Designing a minibinder against a restriction-modification M subunit domain

The binder covered a mostly helical surface on the N-terminal domain of a type I restriction-modification M subunit from Microbacteriaceae. Phenylalanines and aliphatic side chains made up much of that surface, with lysines and an arginine along its edge. All structures and outcomes here were computed, with each sequence change judged from a predicted interface rather than measured.

Target sequence: MSAVIDAVLADTKPAVLEATKGIEALPEMLQAIKLQEAAGHQFYNTSPFDFGKLVADPADLRSNLNAYLAGFSPNVRDIFERFEFDKTLNKLAEKNKLFAVTEKFAQADFHPNTVS

Starting binder: GEEEELEEVLEKAREFVEELYEYMSGHKYTIGFIAALEILEDLSEEGEEDEEEEIDKAIEIGKELVEEAEEKAEKKEEAAQ

Computed backbone of the complex, before any changes:
């Protein structure tokens, strides 16, 4: 019934967050390696957000999305940087379309609106 | 012309989705959302009317790009074996 949620982040987030404890003094590259190992994947996200939380709070979406993107491992963050995604978010927010897209995407026909 | 501009927008978004999918294949919903935002920003110039249709179109295209990336990755994986 629930909307499509980032299952990998939801399953690995507790292990990743636990692994962040006690590695803060290590160089960033070593931290990334340890966190990838904890996640069991080539990427991770250390933010308190997953996609489900982002779409549930459209009022704070702009700030929360920034935090979410910043929490990705360096390999994923590099992709967002190279494609200048922060610029895309800023333009959508300036046009008041970021919230509208998020609201409509959350209501897309997974029929959460029709289940009630 | 107009068709070529649309294809350029789609090609950039496709590359973006493919790179994200390589790392985040378990996050198709999230990648689809990100793609929809990128496509909408590229489509959104002056379309003061049809905003809802633009958003619907961007969401649909984003989902299609994720599906294409998934099929491409599966074929690449099979060829590598």
């Amino acid at each position: 019934m629930s909307a499509v949620i980032d299952a990998v982040l939801a399953d690995t987030k507790p292990a990743v967050l636990e692994a962040t404890k006690g590695i803060e003094a290590l160089p960033e590259m070593l931290q990334a390696i340890k966190l990838q190992e904890a996640a069991g994947h080539q990427f991770y996200n250390t933010s308190p957000f997953d996609f489900g939380k982002l779409v549930a709070d459209p009022a704070d979406l702009r700030s929360n999305l920034n935090a979410y993107l910043a929490g990705f491992s360096p390999n994923v963050r590099d992709i967002f940087e190279r494609f200048e995604f922060d610029k895309t978010l800023n333009k959508l927010a300036e046009k008041n379309k970021l919230f509208a897209v998020t609201e409509k995407f959350a209501q897309a026909d997974f029929h959460p609106n029709t289940v009630s | 012309g107009e068709e070529e501009e649309l294809e350029e927008v789609l090609e950039k978004a496709r590359e973006f989705v493919e790179e994200l999918y390589e790392y985040m294949s378990g996050h198709k919903y999230t990648i689809g959302f990100i793609a929809a935002l990128e496509i909408l920003e590229d489509l959104s110039e002056e379309g003061e009317e049809d905003e809802e249709e633009e958003i619907d179109k961007a969401i649909e295209i984003g989902k299609e790009l994720v599906e294409e990336a998934e099929e491409k990755a599966e074929k690449k994986e099979e060829a590598a074996q």

The binder had three helices. The first lay against target I79, F80 and F83, the second ran from target F51 and F105 to F85 and L92, and the third met target K97 and K104. Every variant carried several binder edits and was compared with the incumbent, the best design so far.

The first variant, G32T, L37R and E41H, was predicted to weaken binding greatly. No reliable complex emerged, so only the old contacts were informative. Binder G32 had grazed target F105, L37 had sat against target F85, L92 and V101, and E41 had formed a salt bridge with target K91. Burying an arginine among hydrophobic side chains was a plausible cause.

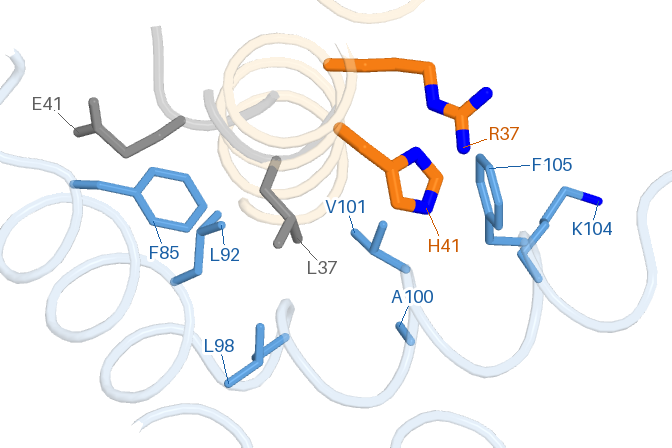
L37R and E41H overlaid on the earlier pose near target F85, L92 and V101, with old side chains gray, new ones orange and target residues blue. The close-ups each come from a single predicted structure, whose polar contacts are dashed; some don't hold up in repeat predictions, and the text doesn't count them.

E15L, M24E, L37M and E38L were together predicted to be harmful. Binder L15 kept the contact with target F83, and M37 traded target V101 for L89. Binder E24 reached only target F43, where methionine had also reached F72 and V76, and L38 could not keep the hydrogen bond to target T88. The losses at 24 and 38 seemed the likeliest explanation.

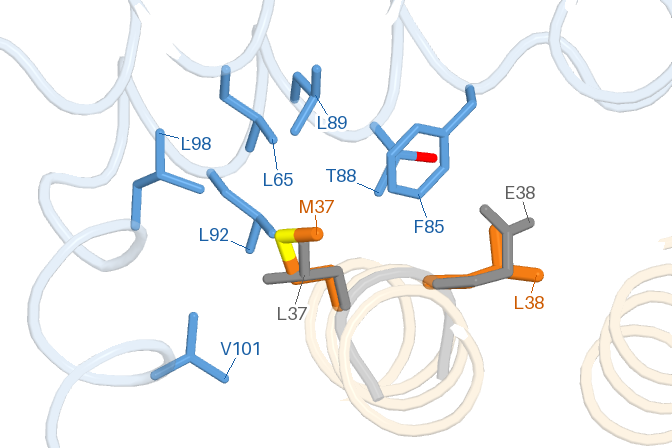
L37M and E38L beside target F85, T88, L89, L92 and V101.

With E15Y, E19L and I55M, predicted binding was essentially unchanged. Binder L19 still rested on target I79 and F83 but gave up the salt bridge to R82, which binder Y15 now hydrogen-bonded instead. Binder M55 added target K97, while L37 slipped off target V101. Gains and losses may have cancelled, and the incumbent stayed.

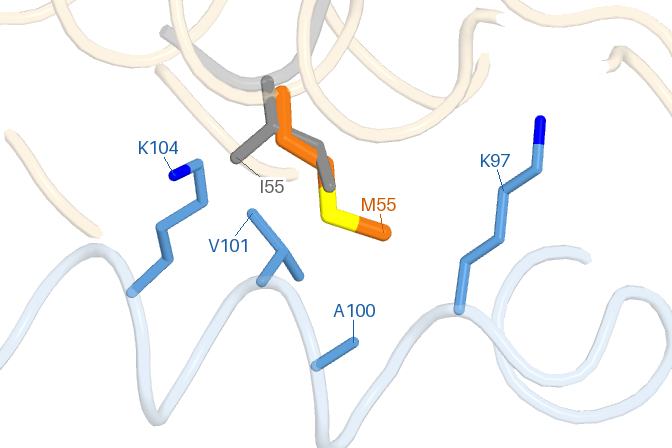
I55M among target K97, A100, V101 and K104.

The combination of E15D, F16R and E38D was predicted to weaken binding. Binder F16 had nestled among target I79, F80, F83 and F85, whereas arginine held only F83, adding a hydrogen bond to its backbone. Both aspartates seemed too short, since binder D15 lost target F83 and D38 lost the hydrogen bond to target T88.

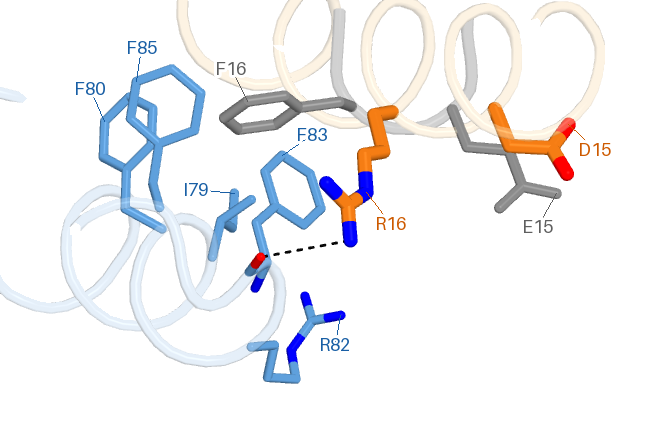
F16R and E15D near target I79, F80, R82 and F83.

L20F, E51F and E52R were predicted to be very harmful, and the binder could not be placed with confidence. Binder L20 had fitted against target I79 and F80, where a ring may have been too bulky. Binder E51 had made little contact, but E52 had paired with target K104, which an arginine would tend to repel.

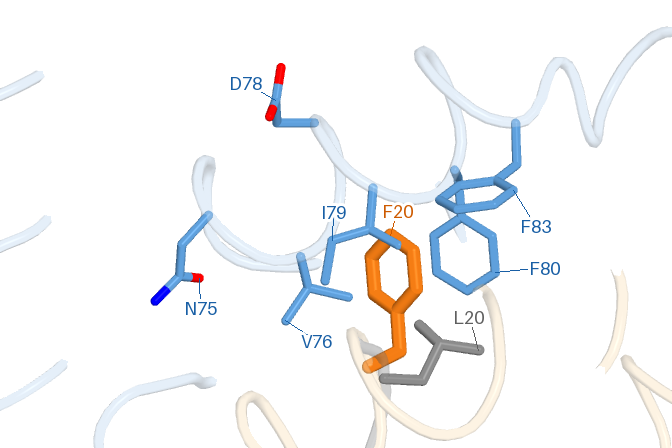
L20F overlaid on the earlier pose near target V76, I79 and F80.

A large predicted weakening followed F16T, E19L, L20D and E51W. The model settled on no dependable arrangement. E19L had already appeared in a harmless variant, so suspicion fell more on binder positions 16 and 20, where small polar side chains replaced the hydrophobic cover over target I79 and F80.

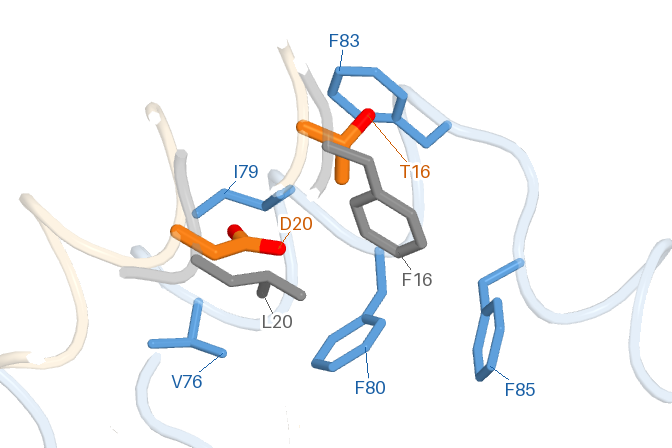
F16T and L20D overlaid on the earlier pose near target I79, F80, F83 and F85.

E15D, H27R, L37E and E54R were also predicted to weaken binding severely, leaving the complex uncertain. Binder H27 had touched target V8 and F43, and E54 had formed a salt bridge with target K97. Reversing that charge probably hurt, as did offering a carboxylate at 37 to target F85, L92 and V101.

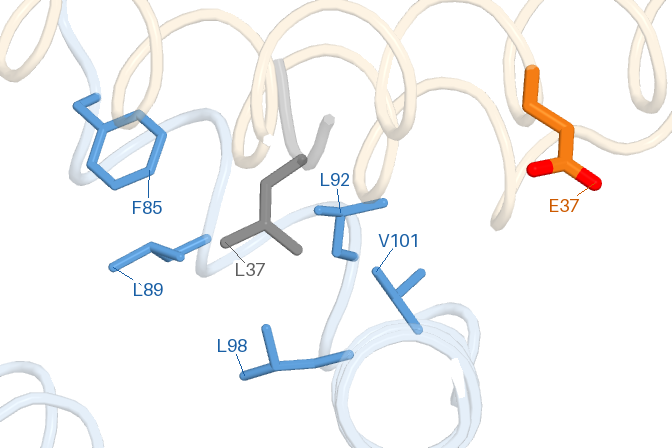
L37E overlaid on the earlier pose near target F85, L92 and V101.

For M24W, Y29M and I34Y, the prediction was much weaker binding. Binder W24 added target F80 and Y34 added target L69, so extra contact alone was not enough. Binder Y29 had touched target V4, F51, F105 and F110 and hydrogen-bonded to the F105 backbone, while methionine kept only F110. Binder H27 also left target F43. These losses, or crowding by the larger rings, could have been responsible.

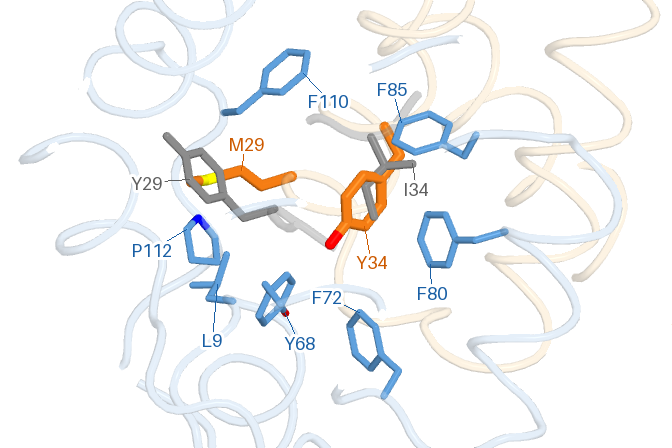
Y29M and I34Y with target F72, F80, F85 and F110.

The variant with E19D, F33Q and E38D was predicted to be strongly harmful. It gave no trustworthy structure. Binder F33 had lain against target F51, T102 and F105, a largely aromatic site that glutamine would fill poorly. The shortened acids at 19 and 38 may also have fallen short of target R82 and T88.

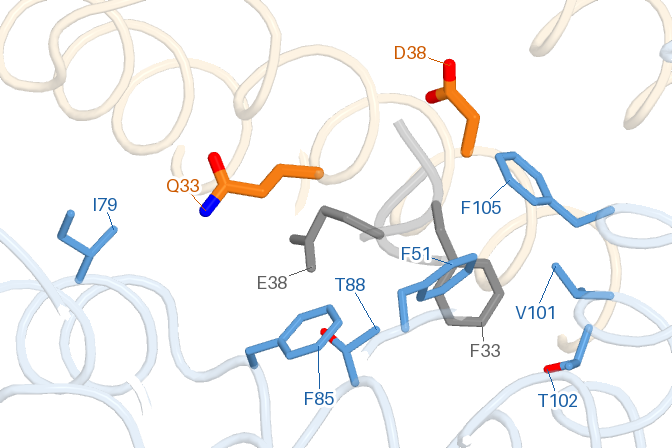
F33Q and E38D overlaid on the earlier pose near target F51, T88, T102 and F105.

Binding was predicted to weaken sharply with L20F, Y29S, E41T and E51K. The binder's position was unresolved. Serine at 29 was probably too small to reach target F105 and F110, and threonine at 41 could not form a salt bridge with target K91. L20F again raised the possibility of crowding.

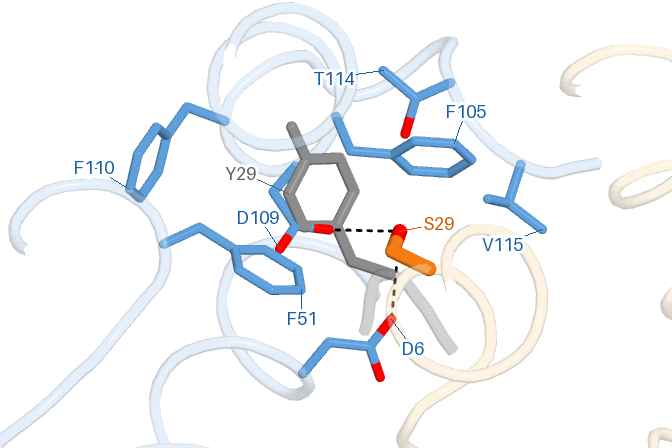
Y29S near target F51, F105 and F110.

F16M, F33Y and D56R were predicted to strengthen binding. Binder Y33 preserved the ring's contacts with target F51, T102 and F105 and added a hydrogen bond to T102, an attractive explanation although it was not tested alone. Binder M16 kept only target F83 and F85, and R56 lost the salt bridge to target K104, while binder E45 gained one with target K91. This variant became the incumbent, carrying all three edits forward.

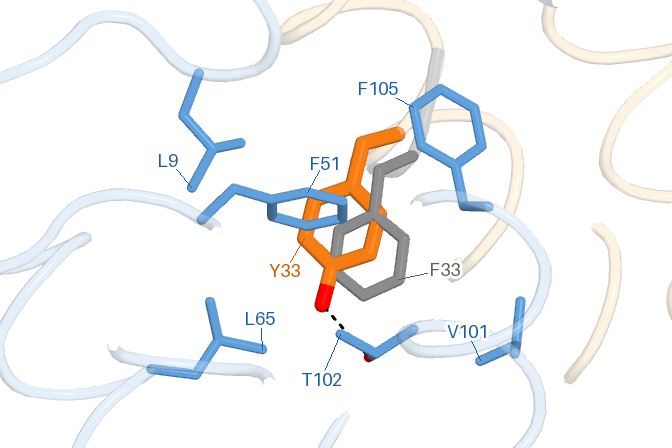
F33Y beside target F51, T102 and F105.

Y23W, T30N, L37Q and E41L were predicted to do great harm, and no credible complex was found. Binder Y23 had rested on target N75 and I79, and T30 had touched target L9 and hydrogen-bonded to the V8 backbone. Either fit could have been disturbed. The variant also put a polar group against target F85 and L92 and removed the acid at 41 that paired with target K91.

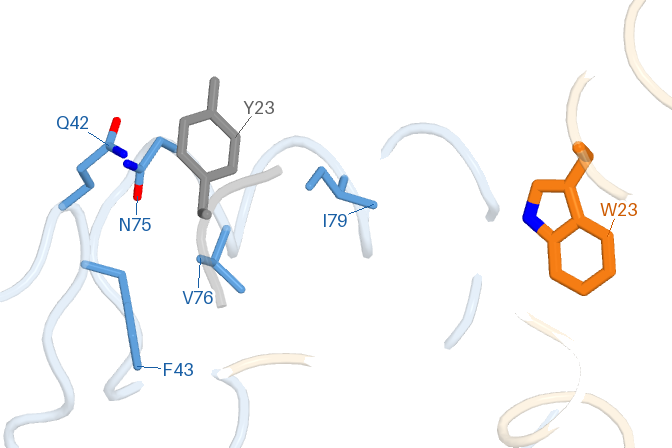
Y23W overlaid on the earlier pose near target F43, N75 and I79.

Together, Y23I, H27S, Y29R and R56N were predicted to be helpful. Binder I23 exchanged target I79 for Q42 and F43 while keeping N75. In the loop, binder S27 retained target F43 and hydrogen-bonded to target D6. Binder Y29, by then against target V8, F110 and H111, gave way to an arginine lying along I5 and F110, so a ring was not essential there. Binder N56 only brushed target K104, and E41 gained a salt bridge to target K95. No edit could be singled out, and all four entered the incumbent.

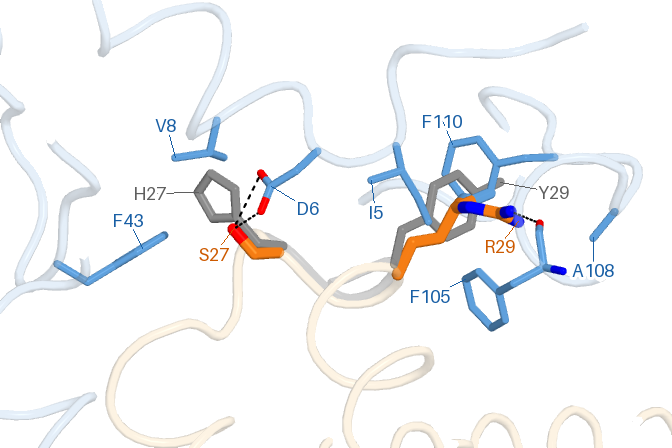
Y29R and H27S near target I5, D6, F43 and F110.

G26D, I34R, L37Q and S44P were predicted to weaken binding drastically. The docking was too uncertain to read. Binder I34 and L37 had covered target F80, F85, L92 and V101, which would be poor partners for arginine and glutamine. Proline at 44 would remove a hydrogen bond to target K95 and might distort the second helix.

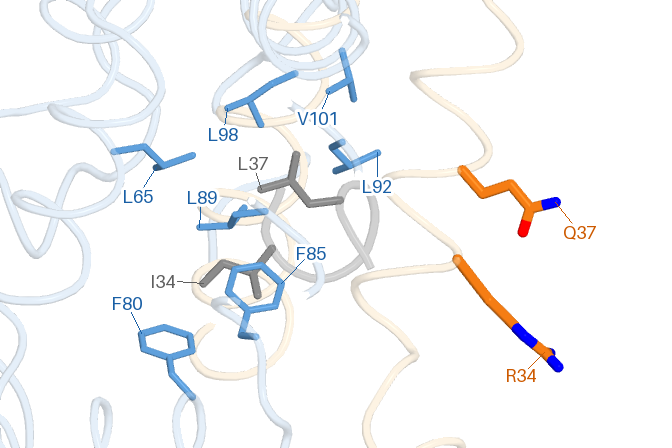
L37Q and I34R overlaid on the earlier pose near target F80, F85, L92 and V101.

The edits M16I, S27R and R29E were predicted to be very harmful, again without a reliable structure. Branched isoleucine may have fitted target F83 and F85 less well than methionine. Arginine at 27 replaced the small hydrogen-bonding partner of target D6, and glutamate at 29, beside target I5 and F110, may have brought negative charge too near D6.

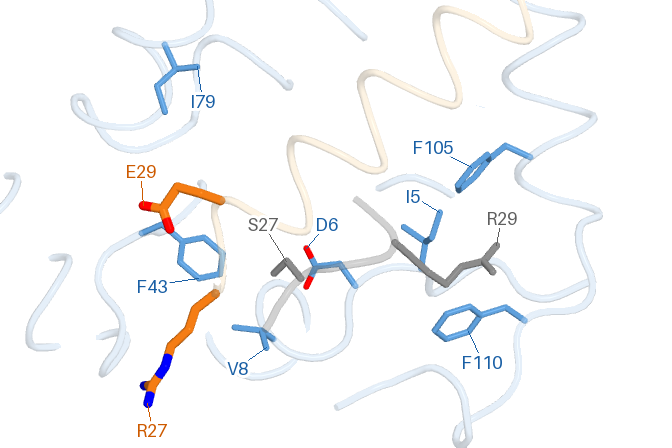
R29E and S27R overlaid on the earlier pose near target I5, D6, F43 and F110.

Stronger binding was predicted for T30L, D42K, E46M and K63M. Binder L30 gave up threonine's hydrogen bond to target D6 and settled against target I5, F51 and F72. Binder M63 reached target P112, which lysine had not, while positions 42 and 46 stayed out of contact. Binder S27 lost its bond to target D6, but A36 met target F105 and E38 moved against target F85 and T88. Added hydrophobic burial probably outweighed the lost hydrogen bonds, and this became the incumbent.

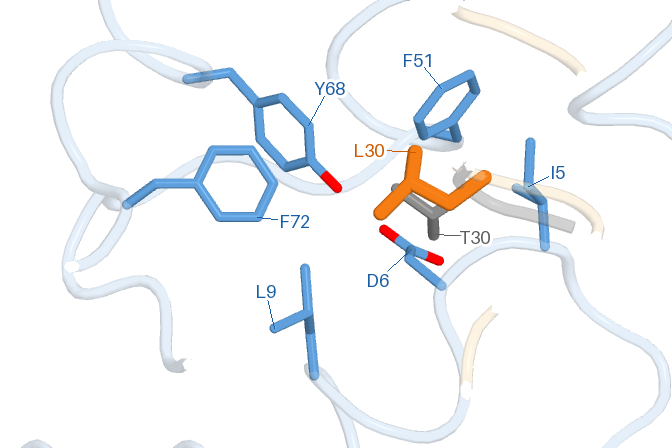
T30L among target I5, D6, F51 and F72.

G32I, S44T, I59L and K75A were predicted to be harmless, with no clear gain. Binder T44 kept serine's hydrogen bond to target K97 and also touched K95. Binder L59 held target K104 and F105 but lost F110. Position 32 remained marginal to the interface and 75 remained outside it. The small exchanges apparently balanced, and the incumbent stayed.

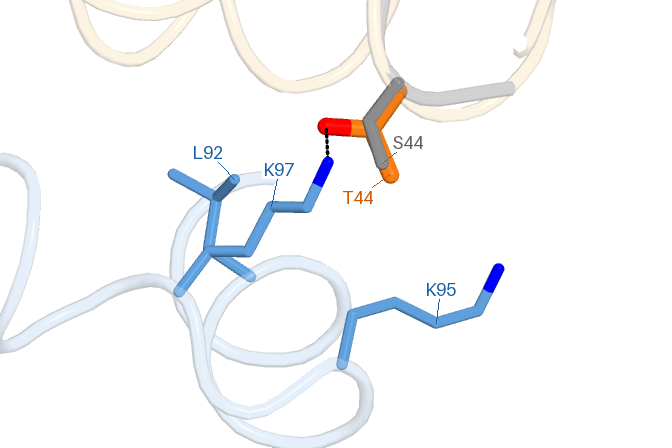
S44T beside target L92, K95 and K97.

The best design was therefore the one that added T30L, D42K, E46M and K63M to the retained F16M, Y23I, H27S, Y29R, F33Y and D56N. Its interface was confidently modelled, and it was predicted to bind far more strongly than the start.

Final binder: GEEEELEEVLEKAREMVEELYEIMSGSKRLIGYIAALEILEKLSEMGEEDEEEEINKAIEIGMELVEEAEEKAEKKEEAAQ

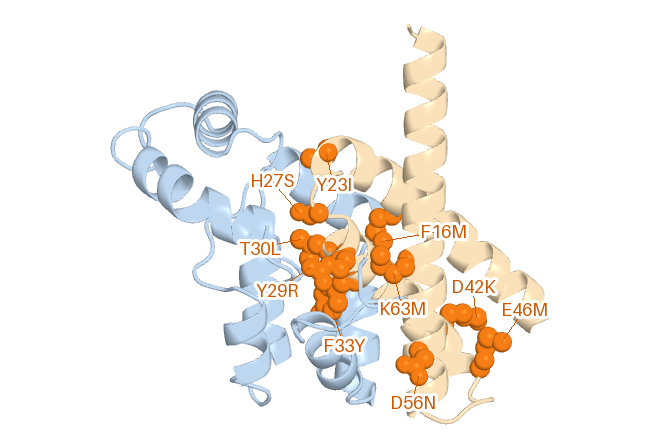
The whole final complex, with the target pale blue, the binder pale orange and side chains that differ from the start as orange spheres.

The predictions favored a hydrophobic core along the binder's second helix, though no edit was tested alone. L30 met target I5, F51 and F72, and Y33 combined a ring against target F51 and F105 with a hydrogen bond to T102. Binder I34 and L37 covered target F80, F85, L92 and V101, and every variant that replaced either fared worse. On the first helix, the favored design used medium-sized hydrophobic side chains, M16, L20, I23 and M24, over target F43, V76, I79, F83 and F85.

Around that core, the predictions favored serine at binder position 27, arginine at 29, methionine at 63, and glutamates at 38, 41 and 54 facing target T88, K91 and K97. Positions 15, 19, 44, 55 and 59 tolerated some substitutions. They argued against charged or strongly polar side chains at 16, 20, 24, 34 and 37, rings at 20, 24 and 34, arginine at 27, proline at 44, and shortening the acid at 38.